# Fitting a nanobody to an ABC transporter ATP-binding protein

How does a binder cover an oily surface while satisfying the charges around it? That was the problem posed by this site on an ABC transporter ATP-binding protein from Pseudomonadota, where hydrophobic side chains lay beside acidic residues and arginines. None of these nanobodies was made or tested, so every structure and outcome is a prediction.

The target, possibly one domain of the protein: MMLRCENVNARYGPAHVLFDVSFEVPEGSLVALVGRNGVGKSTTLKTIMGLVPARSGTIHFEGRPIHRLEPFRIARIGIGYVPEERRVFSDLSIDENLEVAERPGPWSRQRIYREFPALAELRARRAGLLSGGQQQMLAIARSLATNPRLLLMDEPTEGLAPVIVGALRSLVQALRREGQTCLLAAQDLHFALATADQVLVMNKGQVTYRTSGEAARADMSPLAERLAV

The starting nanobody: QVQLQESGGGLVQPGGSLRLSCSASGSTDNIIAIGWYRQALGKQRELVANIFVGGKKNYIDSVKGRFTISRDNAKNMVYLQMNSLKPEDTAVYFCNALVDFFGFFFIEFKYWGQGTQVTVSS

In silico complex, binder last:
Amino acid sequence: MMLRCENVNARYGPAHVLFDVSFEVPEGSLVALVGRNGVGKSTTLKTIMGLVPARSGTIHFEGRPIHRLEPFRIARIGIGYVPEERRVFSDLSIDENLEVAERPGPWSRQRIYREFPALAELRARRAGLLSGGQQQMLAIARSLATNPRLLLMDEPTEGLAPVIVGALRSLVQALRREGQTCLLAAQDLHFALATADQVLVMNKGQVTYRTSGEAARADMSPLAERLAV
Amino acid sequence: QVQLQESGGGLVQPGGSLRLSCSASGSTDNIIAIGWYRQALGKQRELVANIFVGGKKNYIDSVKGRFTISRDNAKNMVYLQMNSLKPEDTAVYFCNALVDFFGFFFIEFKYWGQGTQVTVSS
């Protein structure tokens, strides 16, 4: 089991946001966490990363407890994070953004440029001058360059043009075929279903339903009903 | 936790030279780029030059060939040699350190010095 969350509770200041959140992410799987904006998806990912402390409950990564670790230690143990905010180093070039991230593994900078040819074309350009879609691709590519065991993606399609969403879907499908373990937070149910092995529905800070990606693609009715409430 | 202190600004005639210095102290291990920005009156702060952690130096086009950035790691100092100064170079110059906050989270944080005034006038 790559990731196990058990009865996780978390707060933003006085507001209790996560309520006994429990789920698993098996090694080699893509798990989608779906729900409307504001239900706790981003807080769940940030709590895994230690950016929002777990008030109670446990988080285990590869069997080791991480819920009390400082964020920099969590980042270094093999968890990659693509936040909803397009966090690129704006005054560094694309190439410099990738160089900072590089760690040994199958995602070399050479492979990154093969798989992201638009980034290769613009490698000397400062990241702040990129379009939002280009910045999002760079943020994903940079996280891949760390060669993570587990990749967390928070609303990676938010605000992107359909052609970019299509390219991102193809990338995530390829990651899934290669056995990259992923946790994807998404409001876009169609994107989630195109990529996920398991689907978790989150509402009001709780995981309220779970199903396989296969079952969900065969019949979306249980998901549609739960997301309508 | 990076503290930056600039020095070396002043008044010069067009065509003159100045050398700006920046001392860095505190938690400097996670600096991924360090360099200089400037802000002219009524304009936004803009990058002038920086040194990336791998040693690469970057300059904006308007200063290429006239400005040279360098660093002395033993003294934790960064310098900007400014030659062939023009009135358009008049600005407050700020030292800046770019840090990957928490390491590998790619959460950008910029530390700034107090600024030093450079005035180029005849």
């Amino acid at each position: 089991m790559m990731l196990r969350c058990e009865n996780v509770n978390a707060r933003y200041g006085p507001a209790h946001v996560l309520f006994d959140v429990s789920f698993e992410v098996p090694e080699g799987s893509l798990v989608a966490l779906v729900g409307r904006n504001g239900v706790g998806k981003s807080t769940t990912l940030k709590t895994i990363m230690g950016l929002v402390p777990a008030r109670s409950g446990t988080i285990h990564f590869e069997g080791r407890p991480i819920h009390r670790l400082e964020p920099f230690r969590i980042a270094r143990i093999g968890i990659g994070y693509v936040p909803e905010e397009r966090r690129v180093f704006s005054d560094l070039s694309i190439d410099e953004n990738l160089e900072v991230a590089e760690r040994p593994g199958p995602w070399s900078r050479q492979r990154i440029y093969r798989e992201f040819p638009a980034l290769a074309e613009l490698r000397a350009r400062r990241a702040g001058l990129l379009s939002g879609g280009q910045q999002q691709m760079l943020a994903i590519a940079r996280s891949l360059a760390t060669n993570p065991r587990l990749l967390l993606m928070d609303e990676p399609t938010e605000g992107l043009a359909p052609v970019i969403v299509g390219a991102l879907r193809s990338l995530v499908q390829a990651l899934r075929r290669e056995g990259q373990t992923c946790l994807l937070a998404a409001q876009d149910l169609h994107f989630a279903l195109a990529t996920a092995d398991q689907v978790l529905v989150m509402n009001k800070g709780q995981v309220t339903y779970r199903t396989s990606g296969e079952a969900a693609r065969a019949d979306m009715s249980p998901l549609a009903e739960r997301l309508a409430v | 936790q990076v503290q930056l202190q600039e020095s070396g600004g002043g008044l010069v005639q067009p065509g003159g030279s100045l050398r700006l210095s920046c001392s860095a102290s505190g938690s400097t291990d996670n600096i991924i780029a360090i360099g200089w920005y400037r802000q002219a009156l009524g304009k936004q702060r803009e990058l002038v030059a920086n040194i990336f952690v791998g040693g690469k130096k970057n300059y904006i086009d308007s200063v290429k060939g006239r400005f040279t950035i360098s660093r002395d790691n033993a003294k934790n100092m960064v310098y900007l040699q400014m030659n062939s100064l023009k009135p358009e170079d008049t600005a407050v110059y700020f030292c800046n350190a770019l840090v990957d906050f928490f390491g590998f989270f790619f959460i950008e944080f910029k530390y700034w010095g107090q600024g030093t005034q450079v005035t180029v006038s005849s």

Numbering runs sequentially along each chain, without an antibody scheme. Each trial modified the best design so far, the incumbent.

## F104W and E108H

We begin with F104W and E108H, both in CDR3. Predicted binding was diminished. F104 had rested against the target's R76 and R103; in a shifted pose, tryptophan lay among M49, L51, P71, I74 and A75, while the binder's F105 left M49 and A75. H108 kept the glutamate's contact with target F89 but lost its hydrogen bond to the S90 backbone. Either replacement could have been responsible.

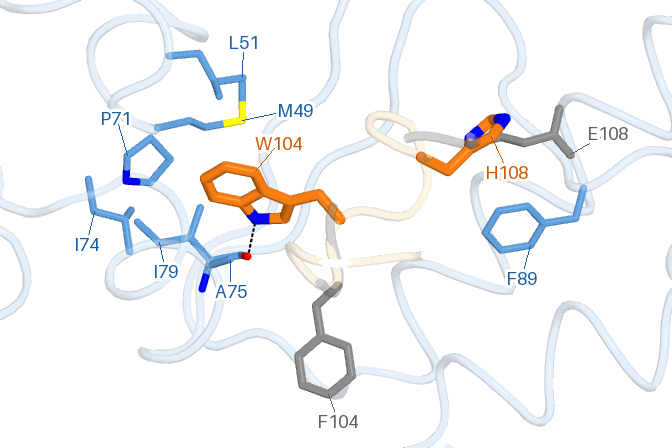
F104W and E108H near target M49, P71, I79 and F89, with old side chains gray, new ones orange and target residues blue. Dashes in these pictures mark polar contacts in a single prediction; a bond that most other predictions lack is treated as absent in the text.

## L98K

One would expect the CDR3 variant L98K to bind far more weakly than the incumbent. Leucine had nestled against target F89 and L92, and with lysine the complex could not be modelled reliably. Burying a charge beside those hydrophobic residues was probably costly.

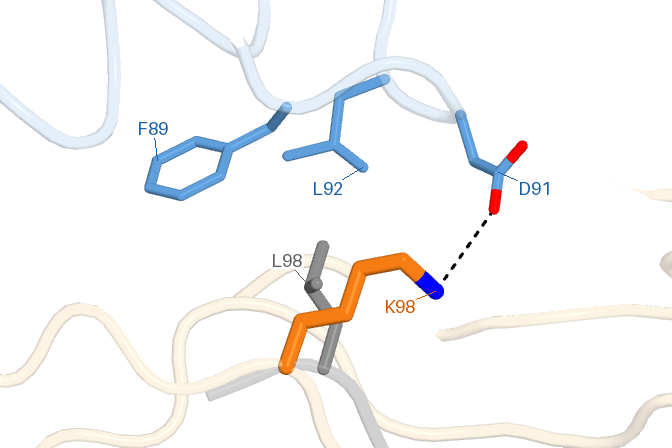
L98K beside target F89, D91 and L92.

## I32W

I32W, in CDR1, left the predicted hold on the target much looser. Isoleucine had touched target F89 and V100, whereas the variant found no dependable placement. Tryptophan is also hydrophobic, so its bulk was the likelier problem.

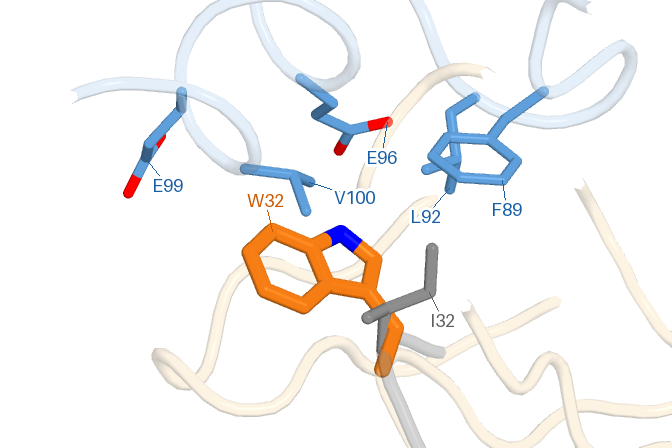
I32W laid onto the earlier design's pose, near target F89, L92 and V100.

## F105P and F106G

Following F105P and F106G in CDR3, computed binding was sharply reduced. F105 had covered target M49, L51, P71 and A75, and F106 had met F89, A101, R142 and T146. No trustworthy pose emerged. Losing both rings, altering the loop's backbone flexibility, or both could explain it.

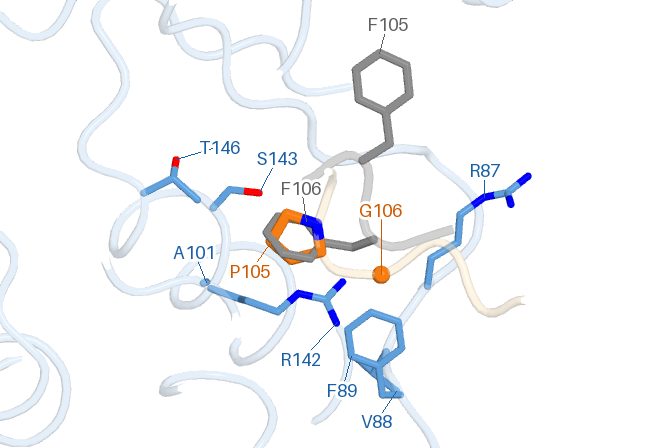
F105P and F106G laid onto the earlier design's pose, near target F89, A101, R142 and T146.

## L98V and F105Y

Consider next L98V and F105Y in CDR3. Predicted binding was essentially unaffected, and the starting design remained the incumbent. Valine only grazed target F89 and no longer reached L92. Tyrosine kept the phenylalanine's contacts and added hydrogen bonds to the target backbone at M49 and P71. A loss and a gain may have cancelled, or both may have mattered little.

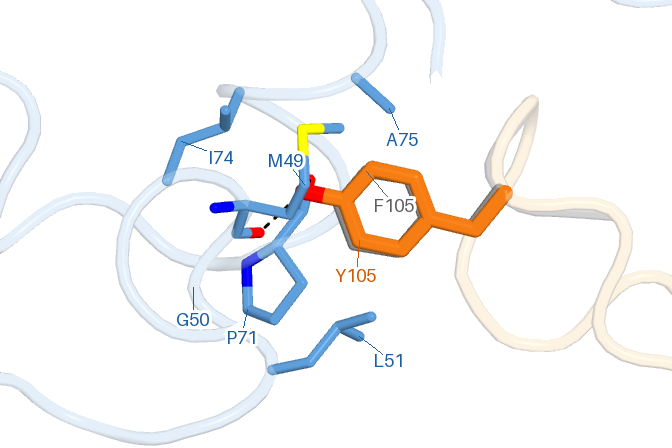
F105Y among target M49, L51, P71 and A75.

## A33V

The CDR1 variant A33V was expected to bind more tightly, and it became the incumbent. Alanine had scarcely reached target L92, while valine packed against it, plausibly filling a small gap.

The pose also shifted, so the benefit may not have been purely local. Binder K56 gained a salt bridge to target E96, binder F102 made a backbone hydrogen bond with F72, and binder F104 left R103 and reached M49. The framework's Y37 lost its hydrogen bond to target D91.

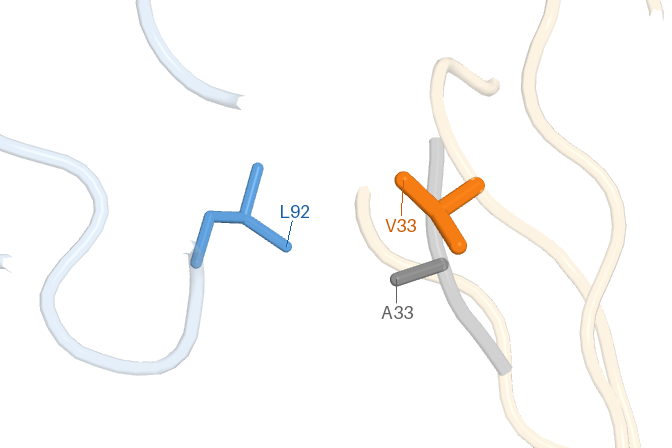
A33V beside target L92.

## F106S and K110S

The CDR3 replacements F106S and K110S loosened the modelled grip. In the new incumbent, F106 lay against target L51, Y81, P83 and R87. Serine stayed near the last three but lost L51, while S110 gave up the salt bridge to target D91. The hydrophobic and electrostatic losses could not be separated.

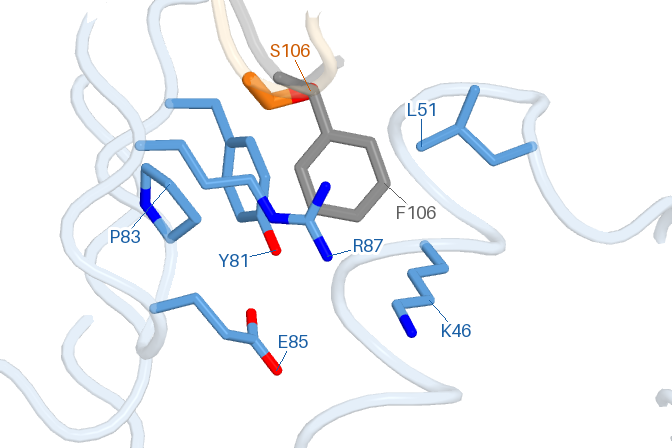
F106S near target L51, Y81, P83 and R87.

## K56R

Following K56R in CDR2, predicted binding was enhanced, and the replacement was carried forward with A33V. Lysine had paired with target E96 and leaned on E99. Arginine formed salt bridges with D95, E96 and E99. Its broad guanidinium group apparently suited this acidic helix well enough to outweigh the nearby positive charge of target R109.

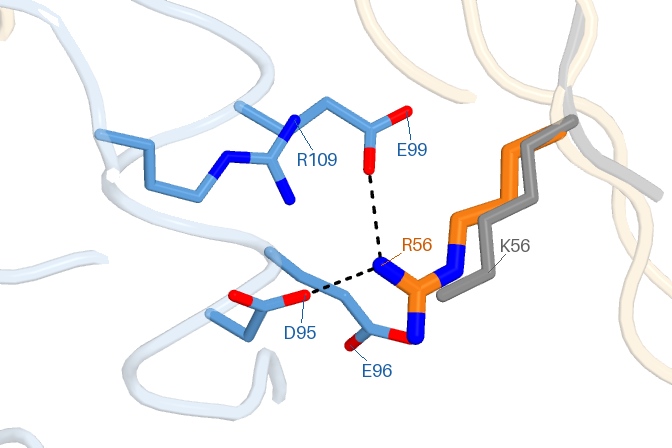
K56R with target D95, E96, E99 and R109.

## E108P

Here we examine E108P in CDR3, which diminished computed binding. Proline still touched target F89 but lost the glutamate's hydrogen bonds to the backbone and side chain of S90. The binder's F105, by now lying against target V100 and bonded to R142, lost both contacts, suggesting that proline also disturbed the loop.

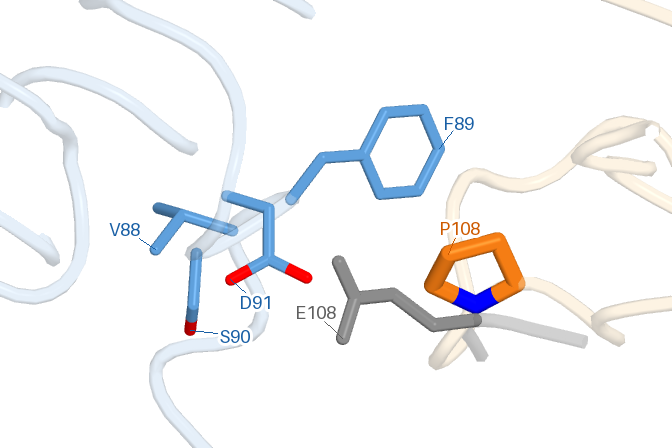
E108P beside target F89, S90 and D91.

## G103E

One would expect G103E, in CDR3, to bind much more weakly than the incumbent. Glycine had only brushed target A75 and R103, and glutamate made salt bridges to R76 and R103. But the pose moved: binder F102 lost target L51 and its backbone bond to F72, and binder F104 lost M49. The new charge pairs seemingly could not repay that disruption.

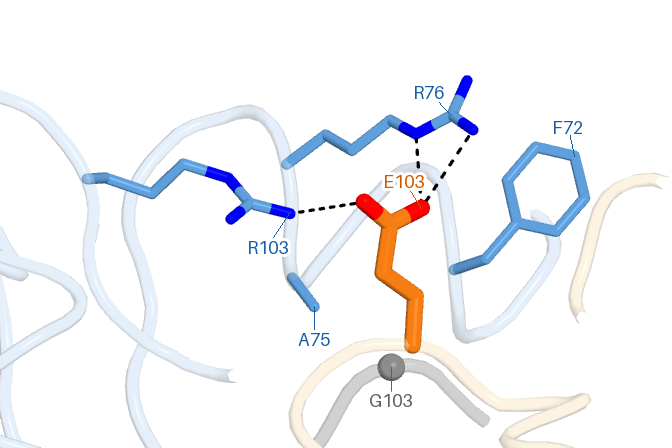
G103E near target F72, A75, R76 and R103.

## F104Y

F104Y left the predicted hold looser. This CDR3 phenylalanine had occupied a pocket formed by target M49, P71, I74, A75, I79 and Y81. Tyrosine hydrogen-bonded to the M49 backbone but lost I74 and I79, and farther away the binder's R56 lost target D95. The hydroxyl probably fitted poorly in so hydrophobic a pocket.

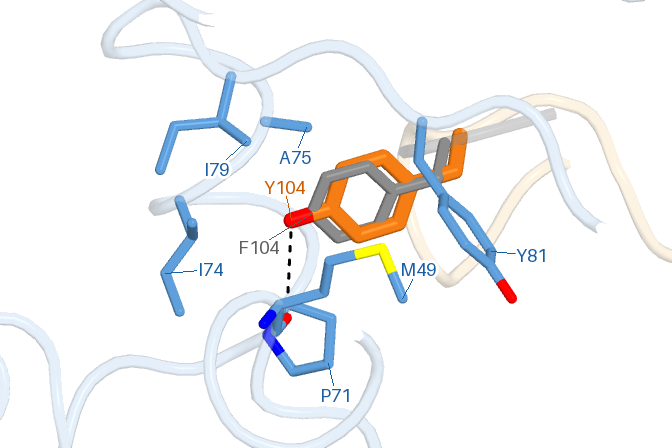
F104Y among target M49, I74, I79 and Y81.

## F52M and F106L

After F52M in CDR2 and F106L in CDR3, modelled binding was reduced. F52 had spanned target L92, E96 and V100, but methionine retained only E96. L106 preserved most of the old ring's contacts, while binder R56 lost its salt bridge to target E96. The packing loss looked greater at position 52, though neither replacement was tried alone.

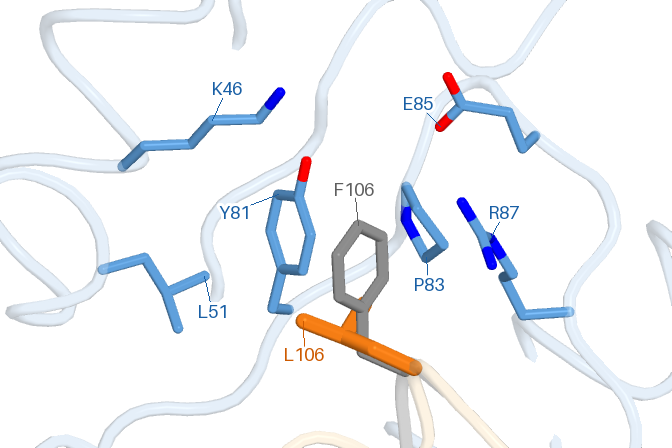
F106L near target L51, Y81, P83 and R87.

## N58K and I107L

Now take N58K in CDR2 with I107L in CDR3. Predicted binding was enhanced, and both entered the incumbent. Lysine turned a hydrogen bond with target E96 into a salt bridge, although binder R56 lost its bridge to D95. Leucine, like isoleucine, hardly met target R87 and F89. The added charge offered a plausible explanation, but the credit belonged to the pair.

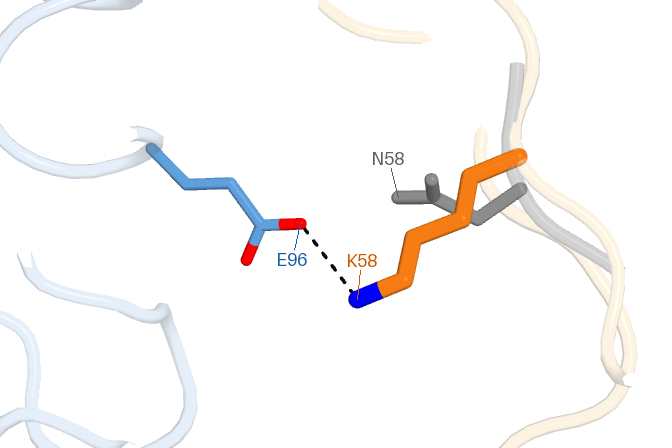
N58K beside target E96.

## L107W

The CDR3 variant L107W was expected to bind about as tightly as the incumbent, and it was not kept. Where leucine had skimmed target R87 and F89, tryptophan reached L51. The binder's F106 meanwhile lost L51 and met target E85, so one contact may simply have replaced another.

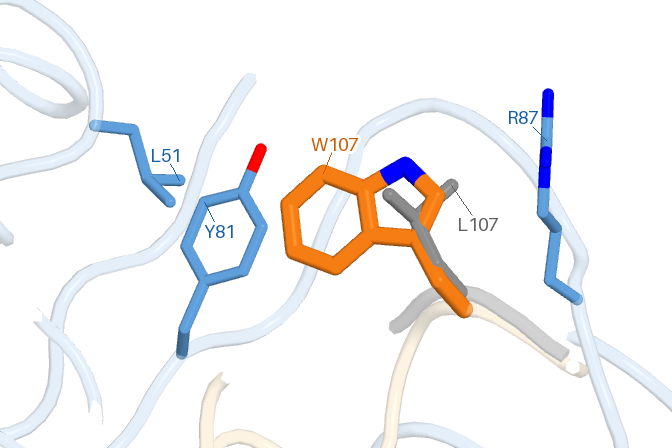
L107W near target L51, Y81 and R87.

## F104L and K110S

F104L and K110S, both in CDR3, left the computed hold far looser. Leucine touched target L51 but fell short of I74, I79 and Y81, and serine again forfeited the salt bridge to D91. Binder F105 also lost its contact with target V100 and its hydrogen bond to R142. An underfilled pocket and a missing charge pair may both have contributed.

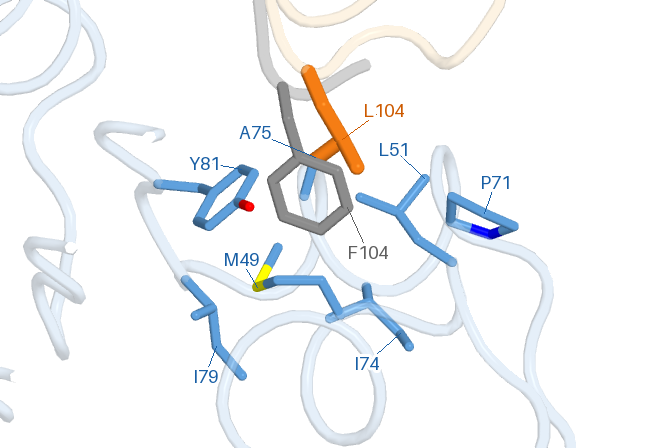
F104L among target M49, L51, I74, I79 and Y81.

## A33V, K56R, N58K and I107L together

The best design carried these four replacements and was predicted to bind far better than the start, with a confidently modelled interface.

Its sequence: QVQLQESGGGLVQPGGSLRLSCSASGSTDNIIVIGWYRQALGKQRELVANIFVGGRKKYIDSVKGRFTISRDNAKNMVYLQMNSLKPEDTAVYFCNALVDFFGFFFLEFKYWGQGTQVTVSS

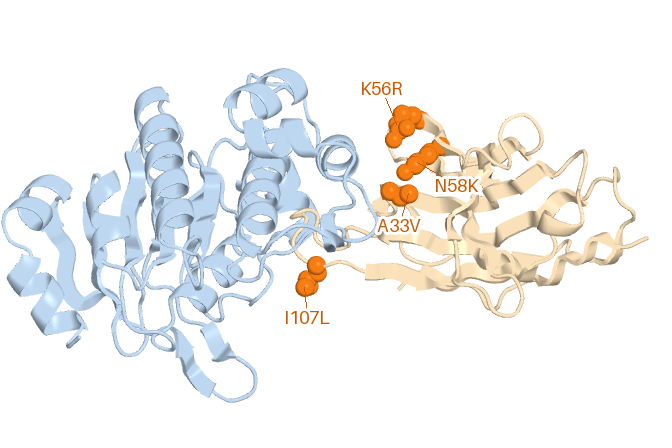
The whole final complex, with the target pale blue, the binder pale orange and side chains that differ from the start as orange spheres.

So what did this target want? The predictions favored aliphatic side chains at binder positions 32, 33 and 98, against target F89, L92 and V100. Beside the binder's F52, they favored positive residues at 56 and 58, facing the acidic helix that carries target E96 and E99.

In CDR3, phenylalanines at 102, 104, 105 and 106 supplied much of the packing, with phenylalanine preferred to tyrosine at 104. The binder's E108 and K110 provided polar links to target S90 and D91, while position 107 appeared tolerant of different hydrophobic residues.

The predictions argued against a positive charge at 98, great bulk at 32, proline at 108 and stripping the rings from CDR3. They also favored glycine over glutamate at 103, where new salt bridges came at the expense of the surrounding packing.